# An antibody Fv against the toxin RelE2

The surface of RelE2, a toxin from Pseudomonadota, that this antibody Fv covered was built from helices, strands and a loop. It mixed exposed nonpolar side chains with acidic and basic ones. The light chain lay along a helix near the toxin's N-terminus, while the heavy chain spanned the loop, the strands and a segment near the C-terminus.

Target sequence: MRLGLEWKPMSLVDREKIMDYIARGNPQAAALLDDAFEKAAERACERPDMYKVGRINGTREVVVRPNYVLIYQVNGTTLEVLRILHAAQQWSLTE

Starting design: VH: QVQLVQSGAEVKKPGASVKVSCKAFGYTFTQHFIHWVRQAPGQGLEWVGWIDPDDGNTNYAQKFQGRVTMTRDTSISTAYMELSRLRSDDTAVYYCARYDVIEDGFQIWGQGTMVTVSS VL: DIQMTQSPSSVSASVGDRVTIACRASESIIYYLNWYQQRPGKAPQLLIYAADYLGSGVPSRFSGSGSGTDFTLTINSLQPEDFATYYCQQTAVDARTFGGGTKLEIK

The predicted pose of the binder on its target:
């Protein structure tokens, strides 16, 4: 049974940050990557237990190319995307 | 049930060091960064730095580089902040706070530890 | 470091008033802006995150707005328990700097 999808506020802020950074140099590449985030979240809704258990208890992580990690949790029948972070960054957003 | 409990108030002389503890309850200690924030009497909040309790990595505000050391003991779910070469303007309440990824912020704070530096 | 400037430094208002507090970042932080409430003698409490989302258990009379460099916290229909100091904090980069605070006094 497929879960519903919700983007929590910080994940939307993260999407905007990534779009702004990339779109300055290549708007089409930014749009393709943002679409990849949406598609990764949709695949997780179909198979919520398929992806790696995350660092934070109750979360899981999807790697999205080139080097982004989508962090989600399941709340009832809803998959909640919490954050999108660059894979080279630690769980602080400093780099 | 989730809480952070800090060590008690300290009175120190200039030039000494202080080590404040922050014990975590009700969650898996290694899964969340611990940040330290201080507040001088009548003043605002000042970020000191963070520790990743999983691997011990730290990041300190530039102002505190060379004087602050943050450590942890995962066996007792406790974070520590040590500040050396104390000056009178280090007099403050020192808070630990748990980083919460959902809000990108600090939902859970310790009660604060007053550190007084006086001659 | 990103500098955060709050204004005013203090404000006096009556129960039922609408109060607006401003916060300005030295460079764009997009929506990476939190607000904290600190009552006297207590640790701060998260009030607003992502510039305009209410923290857990926060009454709807609180609201945030803004993006980029200019942000506002609004309290509609001020209550006696809202007597506190309010801090903005940028979360775009370390150091995760706070504004200087706005002390709200109830007349």
């Amino acid at each position: 049974m497929r879960l519903g999808l919700e983007w929590k506020p910080m994940s939307l802020v993260d999407r905007e940050k990534i779009m702004d950074y990339i779109a300055r140099g290549n708007p089409q590449a930014a749009a393709l990557l943002d679409d990849a985030f949406e598609k990764a979240a949709e695949r997780a809704c179909e198979r919520p237990d398929m992806y790696k258990v995350g660092r934070i208890n109750g979360t899981r992580e999807v790697v999205v190319r080139p080097n982004y990690v989508l962090i989600y949790q399941v709340n009832g029948t809803t998959l909640e995307v919490l954050r999108i972070l660059h894979a080279a960054q630690q769980w602080s957003l400093t780099e | 049930q989730v809480q952070l409990v800090q060590s008690g108030a300290e009175v120190k002389k200039p030039g000494a060091s202080v080590k404040v503890s922050c014990k975590a309850f009700g969650y898996t200690f290694t899964q969340h960064f611990i940040h330290w924030v201080r507040q001088a009497p009548g003043q605002g909040l000042e970020w000191v730095g963070w520790i990743d309790p999983d691997d011990g990595n730290t990041n300190y505000a530039q102002k505190f580089q060379g004087r602050v050391t943050m450590t942890r003991d995962t066996s007792i779910s406790t974070a520590y902040m040590e500040l050396s070469r104390l000056r009178s303007d280090d007099t403050a309440v020192y808070y630990c706070a748990r980083y919460d990824v959902i809000e990108d912020g600090f939902q859970i704070w310790g009660q604060g530890t007053m550190v007084t530096v006086s001659s | 470091d990103i500098q955060m400037t709050q204004s005013p430094s203090s404000v006096s208002a009556s129960v039922g008033d609408r109060v607006t507090i401003a916060c300005r970042a030295s460079e764009s932080i997009i929506y990476y802006l939190n607000w904290y409430q600190q009552r006297p003698g207590k640790a701060p409490q998260l009030l607003i995150y992502a510039a305009d989302y209410l923290g857990s258990g926060v009454p709807s009379r609180f609201s945030g707005s803004g993006s980029g460099t200019d942000f506002t916290l609004t309290i509609n229909s001020l209550q006696p328990e809202d007597f506190a100091t309010y801090y903005c904090q940028q979360t775009a980069v370390d150091a995760r700097t706070f504004g200087g605070g706005t002390k709200l006094e109830i007349k």

Every structure and binding outcome described here was computed rather than measured. Numbering is sequential along each chain and follows no antibody scheme. Antibody residues are marked heavy or light, and each mutation was made on the running best, initially the starting design.

## 1. Light A92V

Light A92, in CDR-L3, only grazed target L93. Upon mutation to valine, the complex was predicted to form about as readily. The valine packed against target K17 and hydrogen-bonded to it through the backbone, while heavy F33 and heavy W50 reached target Q90. These added contacts brought no evident advantage, and alanine was retained.

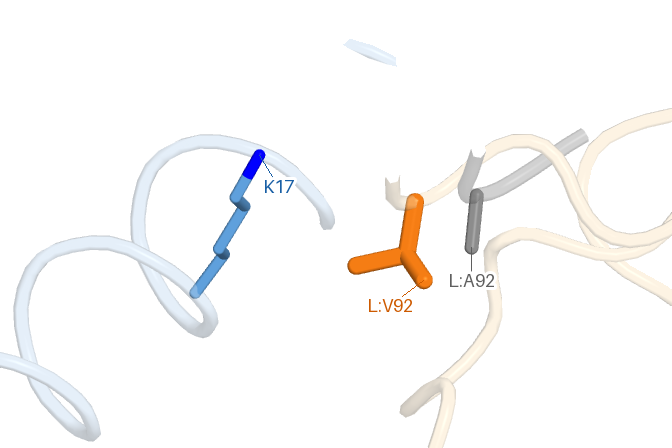
Light A92V beside target K17, with the old side chain gray, the new one orange and the target's residues blue. Here and below, any dashes link polar atoms that lie close in one sampled model; only those that persist from model to model count as bonds in the text.

## 2. Heavy Q31F

Heavy Q31, in CDR-H1, lay against target R55 and hydrogen-bonded to its backbone. With phenylalanine, predicted affinity showed a steep decline from the running best, and glutamine stayed. The variant could not be placed reliably on the target. A rigid ring may have been too bulky so close to the target's loop.

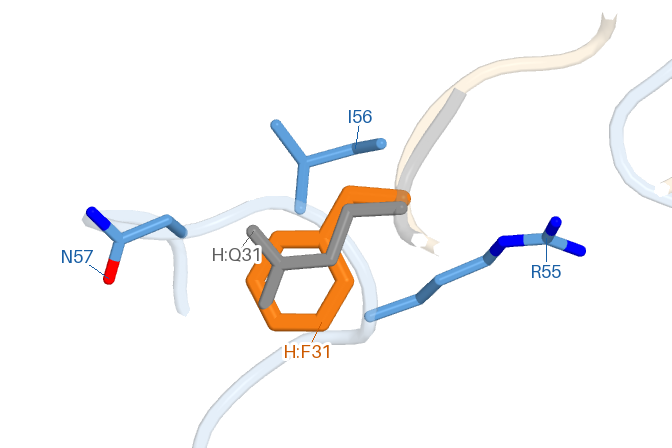
Heavy Q31F laid onto the earlier design's pose, with target R55, I56 and N57.

## 3. Light R96Y

Light R96, in CDR-L3, made only glancing contact with target L93. The tyrosine variant's affinity was estimated to be close to that of the running best, which stood. Tyrosine found no lasting partner on the target, suggesting that neither side chain contributed much here.

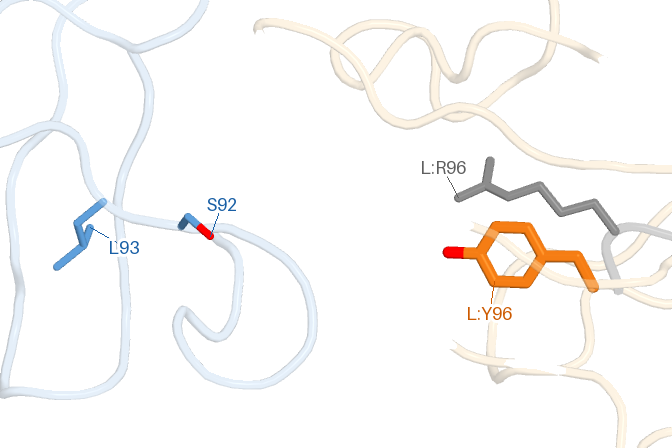
Light R96Y near target S92 and L93.

## 4. Heavy D104L

Heavy D104, in CDR-H3, packed against target M10 and R83 and formed a salt bridge with the arginine. If tested, the leucine variant was expected to come out far behind the running best, and it was set aside. No dependable binding pose emerged. Leucine branches much as aspartate does but carries no charge, so loss of the ion pair was a likely cause.

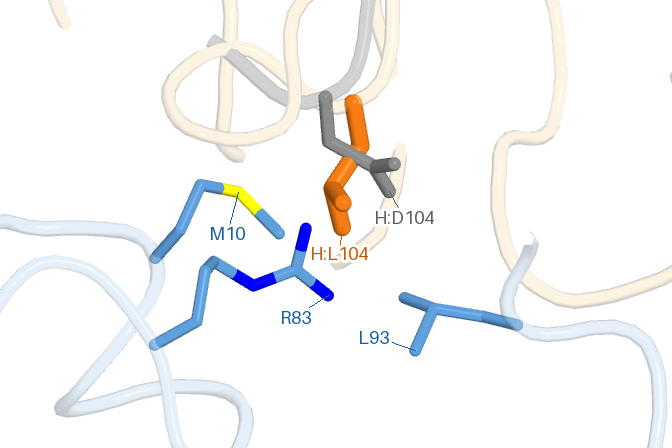
Heavy D104L superimposed on the earlier design's pose, with target M10, R83 and L93.

## 5. Light Y32R

Light Y32, in CDR-L1, rested across target M10, V13 and K17 and hydrogen-bonded to target D14. Upon mutation to arginine, the complex was predicted to form far less readily, so tyrosine remained. The variant's position on the target was uncertain. Arginine could in principle pair with the aspartate, but it probably covered the helix less well than a ring and may have been repelled by the lysine.

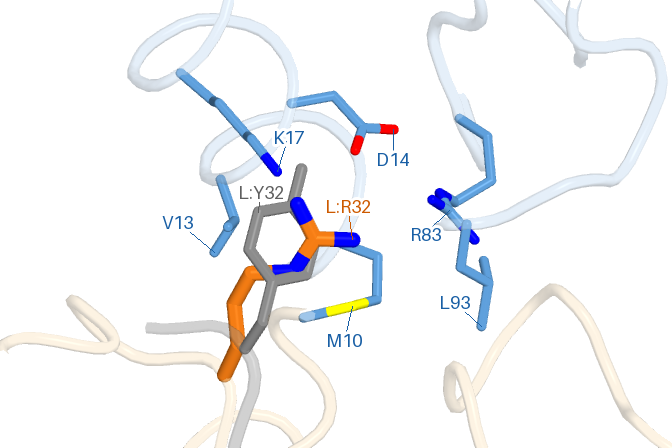
Light Y32R among target M10, V13, D14 and K17.

## 6. Light Y53H

Light Y53, in CDR-L2, sat against target P9. With histidine, predicted affinity showed a large improvement, and this design became the running best. Histidine met the same proline, so the contacts did not explain the gain. Both rings can lie against a proline, and the smaller may simply have fitted more easily.

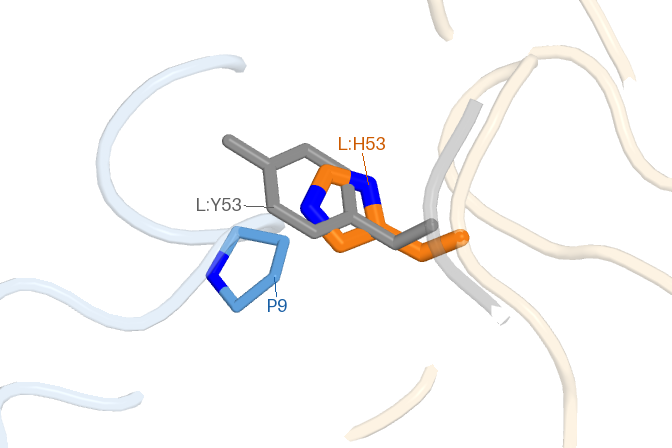
Light Y53H beside target P9.

## 7. Heavy V101I

In the running best, heavy V101 of CDR-H3 touched target W91 and made a backbone hydrogen bond to target R83. The isoleucine variant's affinity was estimated to be higher, and the mutation was carried forward. Isoleucine preserved those interactions and also packed against the arginine. Its extra carbon probably filled space beside that residue, whose long side chain offers nonpolar surface as well as charge.

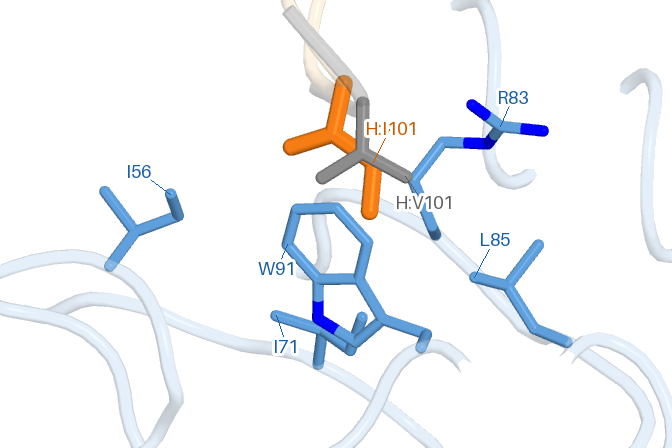
Heavy V101I with target I56, I71, R83, L85 and W91.

## 8. Light Y31K

Light Y31, in CDR-L1, leaned on target V13. The lysine variant was expected to come out ahead of the running best if tested, and it took over that role. Lysine still touched the valine, and heavy Q31 gained a hydrogen bond to the backbone of target N57. The lysine's hydrocarbon stem may have replaced the ring's packing while its charge complemented nearby target E16, although no salt bridge was seen.

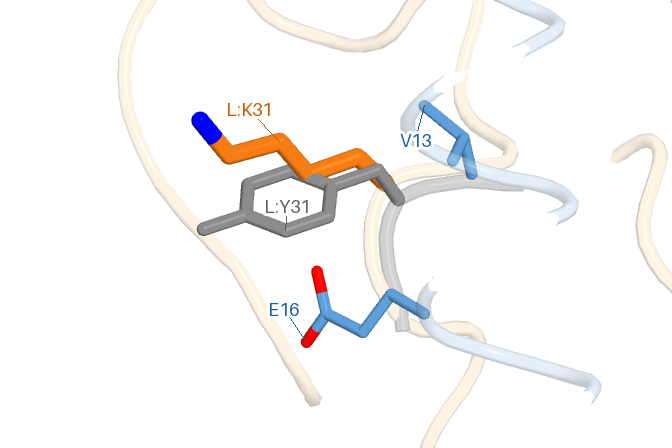
Light Y31K near target V13 and E16.

## 9. Heavy D104L

Heavy D104 still contacted target M10 and formed its salt bridge with target R83. Upon mutation to leucine in this newer background, the complex was predicted to form less readily, and aspartate was kept. Leucine packed against both target residues, but the salt bridge disappeared, as did the hydrogen bond from heavy Y99 to the same arginine. Nonpolar contact apparently could not replace charge pairing, consistent with design 4.

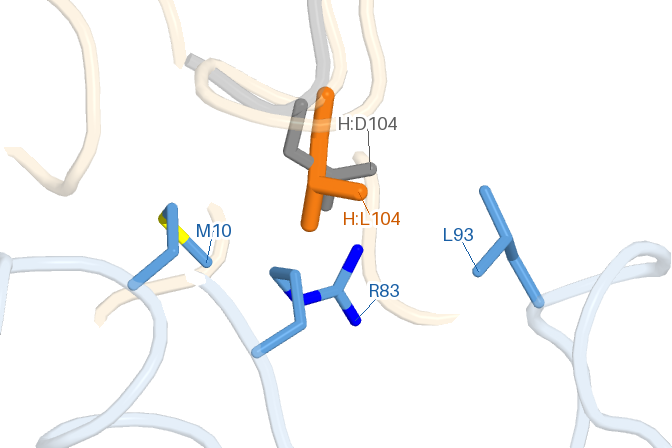
Heavy D104L with target M10, R83 and L93.

## 10. Heavy Q31S

Heavy Q31 by now lay against target R55 and I56, with a web of hydrogen bonds to target R55 and N57. With serine, predicted affinity showed no real departure from the running best, which was unchanged. Serine kept only its backbone hydrogen bond to the arginine and its contact with the isoleucine. Glutamine's other interactions thus seemed dispensable, making bulk the likelier problem in design 2, though the backgrounds differed.

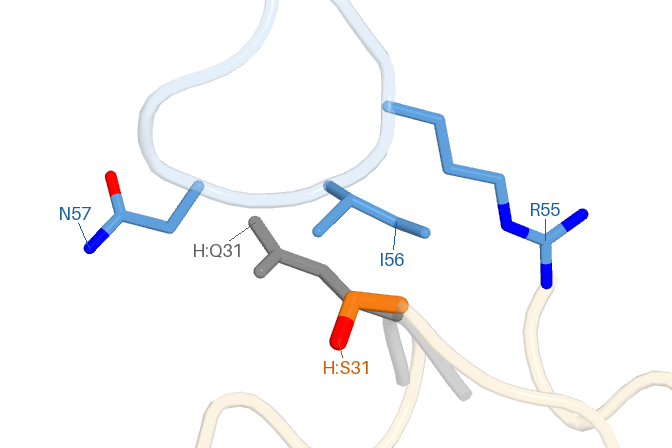
Heavy Q31S beside target R55, I56 and N57.

## 11. Light Y32I

Light Y32 continued to cover target M10, V13 and K17 and to hydrogen-bond with target D14. The isoleucine variant's affinity was estimated to be lower than that of the running best, and it was dropped. Isoleucine reached only target V13 and K17. Light K31 also lost touch with that valine, although light A92 gained a backbone hydrogen bond to the target lysine. Together with design 5, this suggested that the helix favored a broad ring bearing a polar tip.

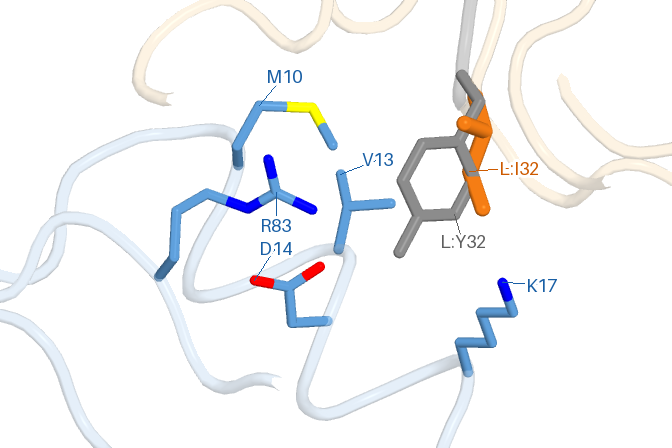
Light Y32I among target M10, V13, D14 and K17.

## 12. Heavy Y99V

Heavy Y99, in CDR-H3, hydrogen-bonded to target R83. If tested, the valine variant was expected to come out level with the running best, and it was not adopted. Valine made no persistent contact with the target. The lost hydrogen bond was probably worth little while heavy D104 remained to pair with the arginine.

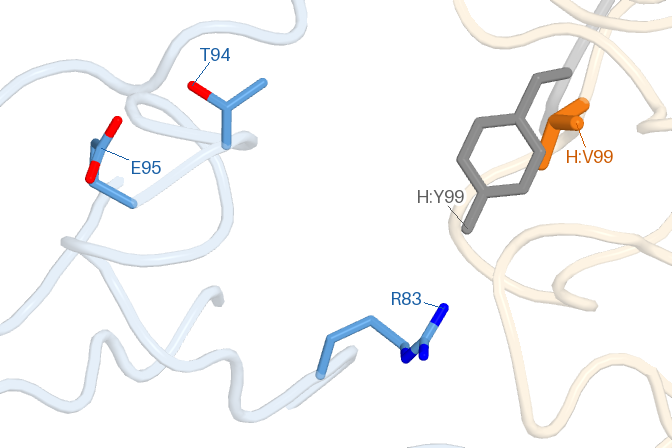
Heavy Y99V with target R83, T94 and E95.

## 13. Heavy H32N

Heavy H32, in CDR-H1, packed against target I56. Upon mutation to asparagine, the complex was predicted to form about as readily, and histidine stayed. Asparagine merely brushed target R55 and I56, and heavy Q31 lost its packing against that arginine and a hydrogen bond to its backbone. Heavy I101 meanwhile reached target I71, which may have offset the losses.

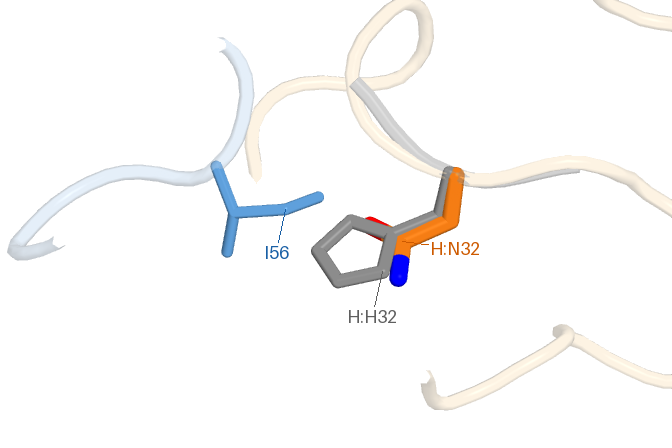
Heavy H32N beside target I56.

## 14. Heavy F33L

Heavy F33, in CDR-H1, rested against target R55 and W91. With leucine, predicted affinity did not depart appreciably from the running best, which kept its place. Leucine only skimmed those residues. Aromatic rings often pair well with arginine and tryptophan, but this one apparently added little.

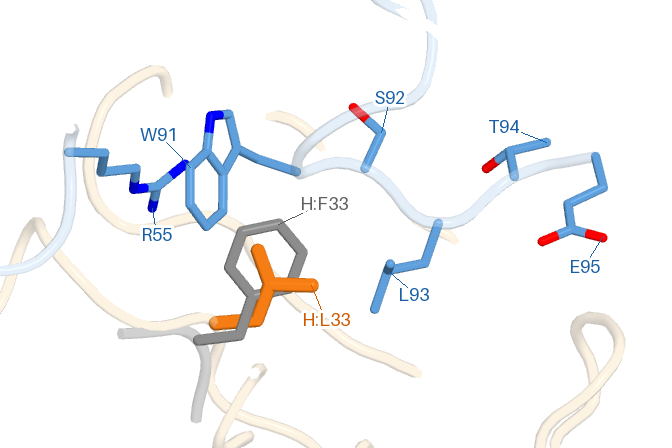
Heavy F33L near target R55, W91, S92 and L93.

## 15. Heavy W50H

Heavy W50, in CDR-H2, had touched target S92 in the starting design but had no stable target contact in the running best. The histidine variant's affinity was estimated to be close to that of the running best, and tryptophan was retained. Histidine made marginal contact with target S92 and L93, consistent with a tolerant position at the fringe of the interface.

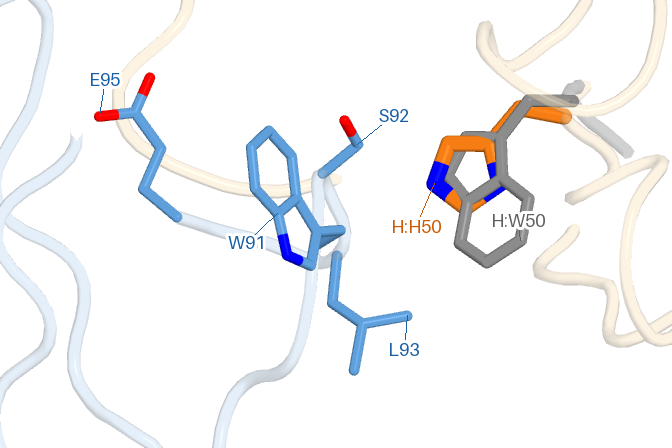
Heavy W50H with target W91, S92, L93 and E95.

## What RelE2 asked of a binder

The best design overall carried light Y53H + heavy V101I + light Y31K. It was predicted to bind far better than the starting design, and its interface was modelled with confidence.

Final design: VH: QVQLVQSGAEVKKPGASVKVSCKAFGYTFTQHFIHWVRQAPGQGLEWVGWIDPDDGNTNYAQKFQGRVTMTRDTSISTAYMELSRLRSDDTAVYYCARYDIIEDGFQIWGQGTMVTVSS VL: DIQMTQSPSSVSASVGDRVTIACRASESIIKYLNWYQQRPGKAPQLLIYAADHLGSGVPSRFSGSGSGTDFTLTINSLQPEDFATYYCQQTAVDARTFGGGTKLEIK

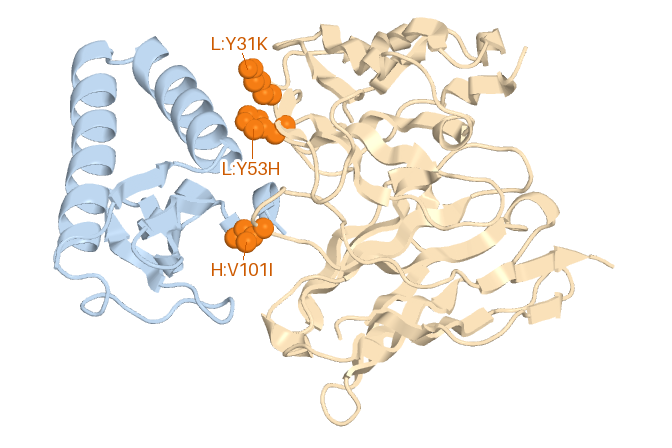
The final complex, with the target pale blue, the binder pale orange and the side chains that differ from the start as orange spheres.

Along the target's N-terminal helix, the predictions favored tyrosine at light 32, covering target M10, V13 and K17 while hydrogen-bonding to target D14. They preferred histidine to tyrosine at light 53, against target P9, and lysine to tyrosine at light 31, against target V13. Around target R83 they favored a negative charge, from aspartate at heavy 104, together with nonpolar packing from isoleucine at heavy 101.

The mutations to avoid, by the same predictions, were leucine in place of that aspartate, arginine or isoleucine at light 32, and bulky phenylalanine at heavy 31, where the polar glutamine and serine served about equally. Light 92 and 96 and heavy 32, 33, 50 and 99 each tolerated the one replacement tried. Predicted binding appeared to depend less on accumulating contacts than on fitting the helix and matching the charge of target R83.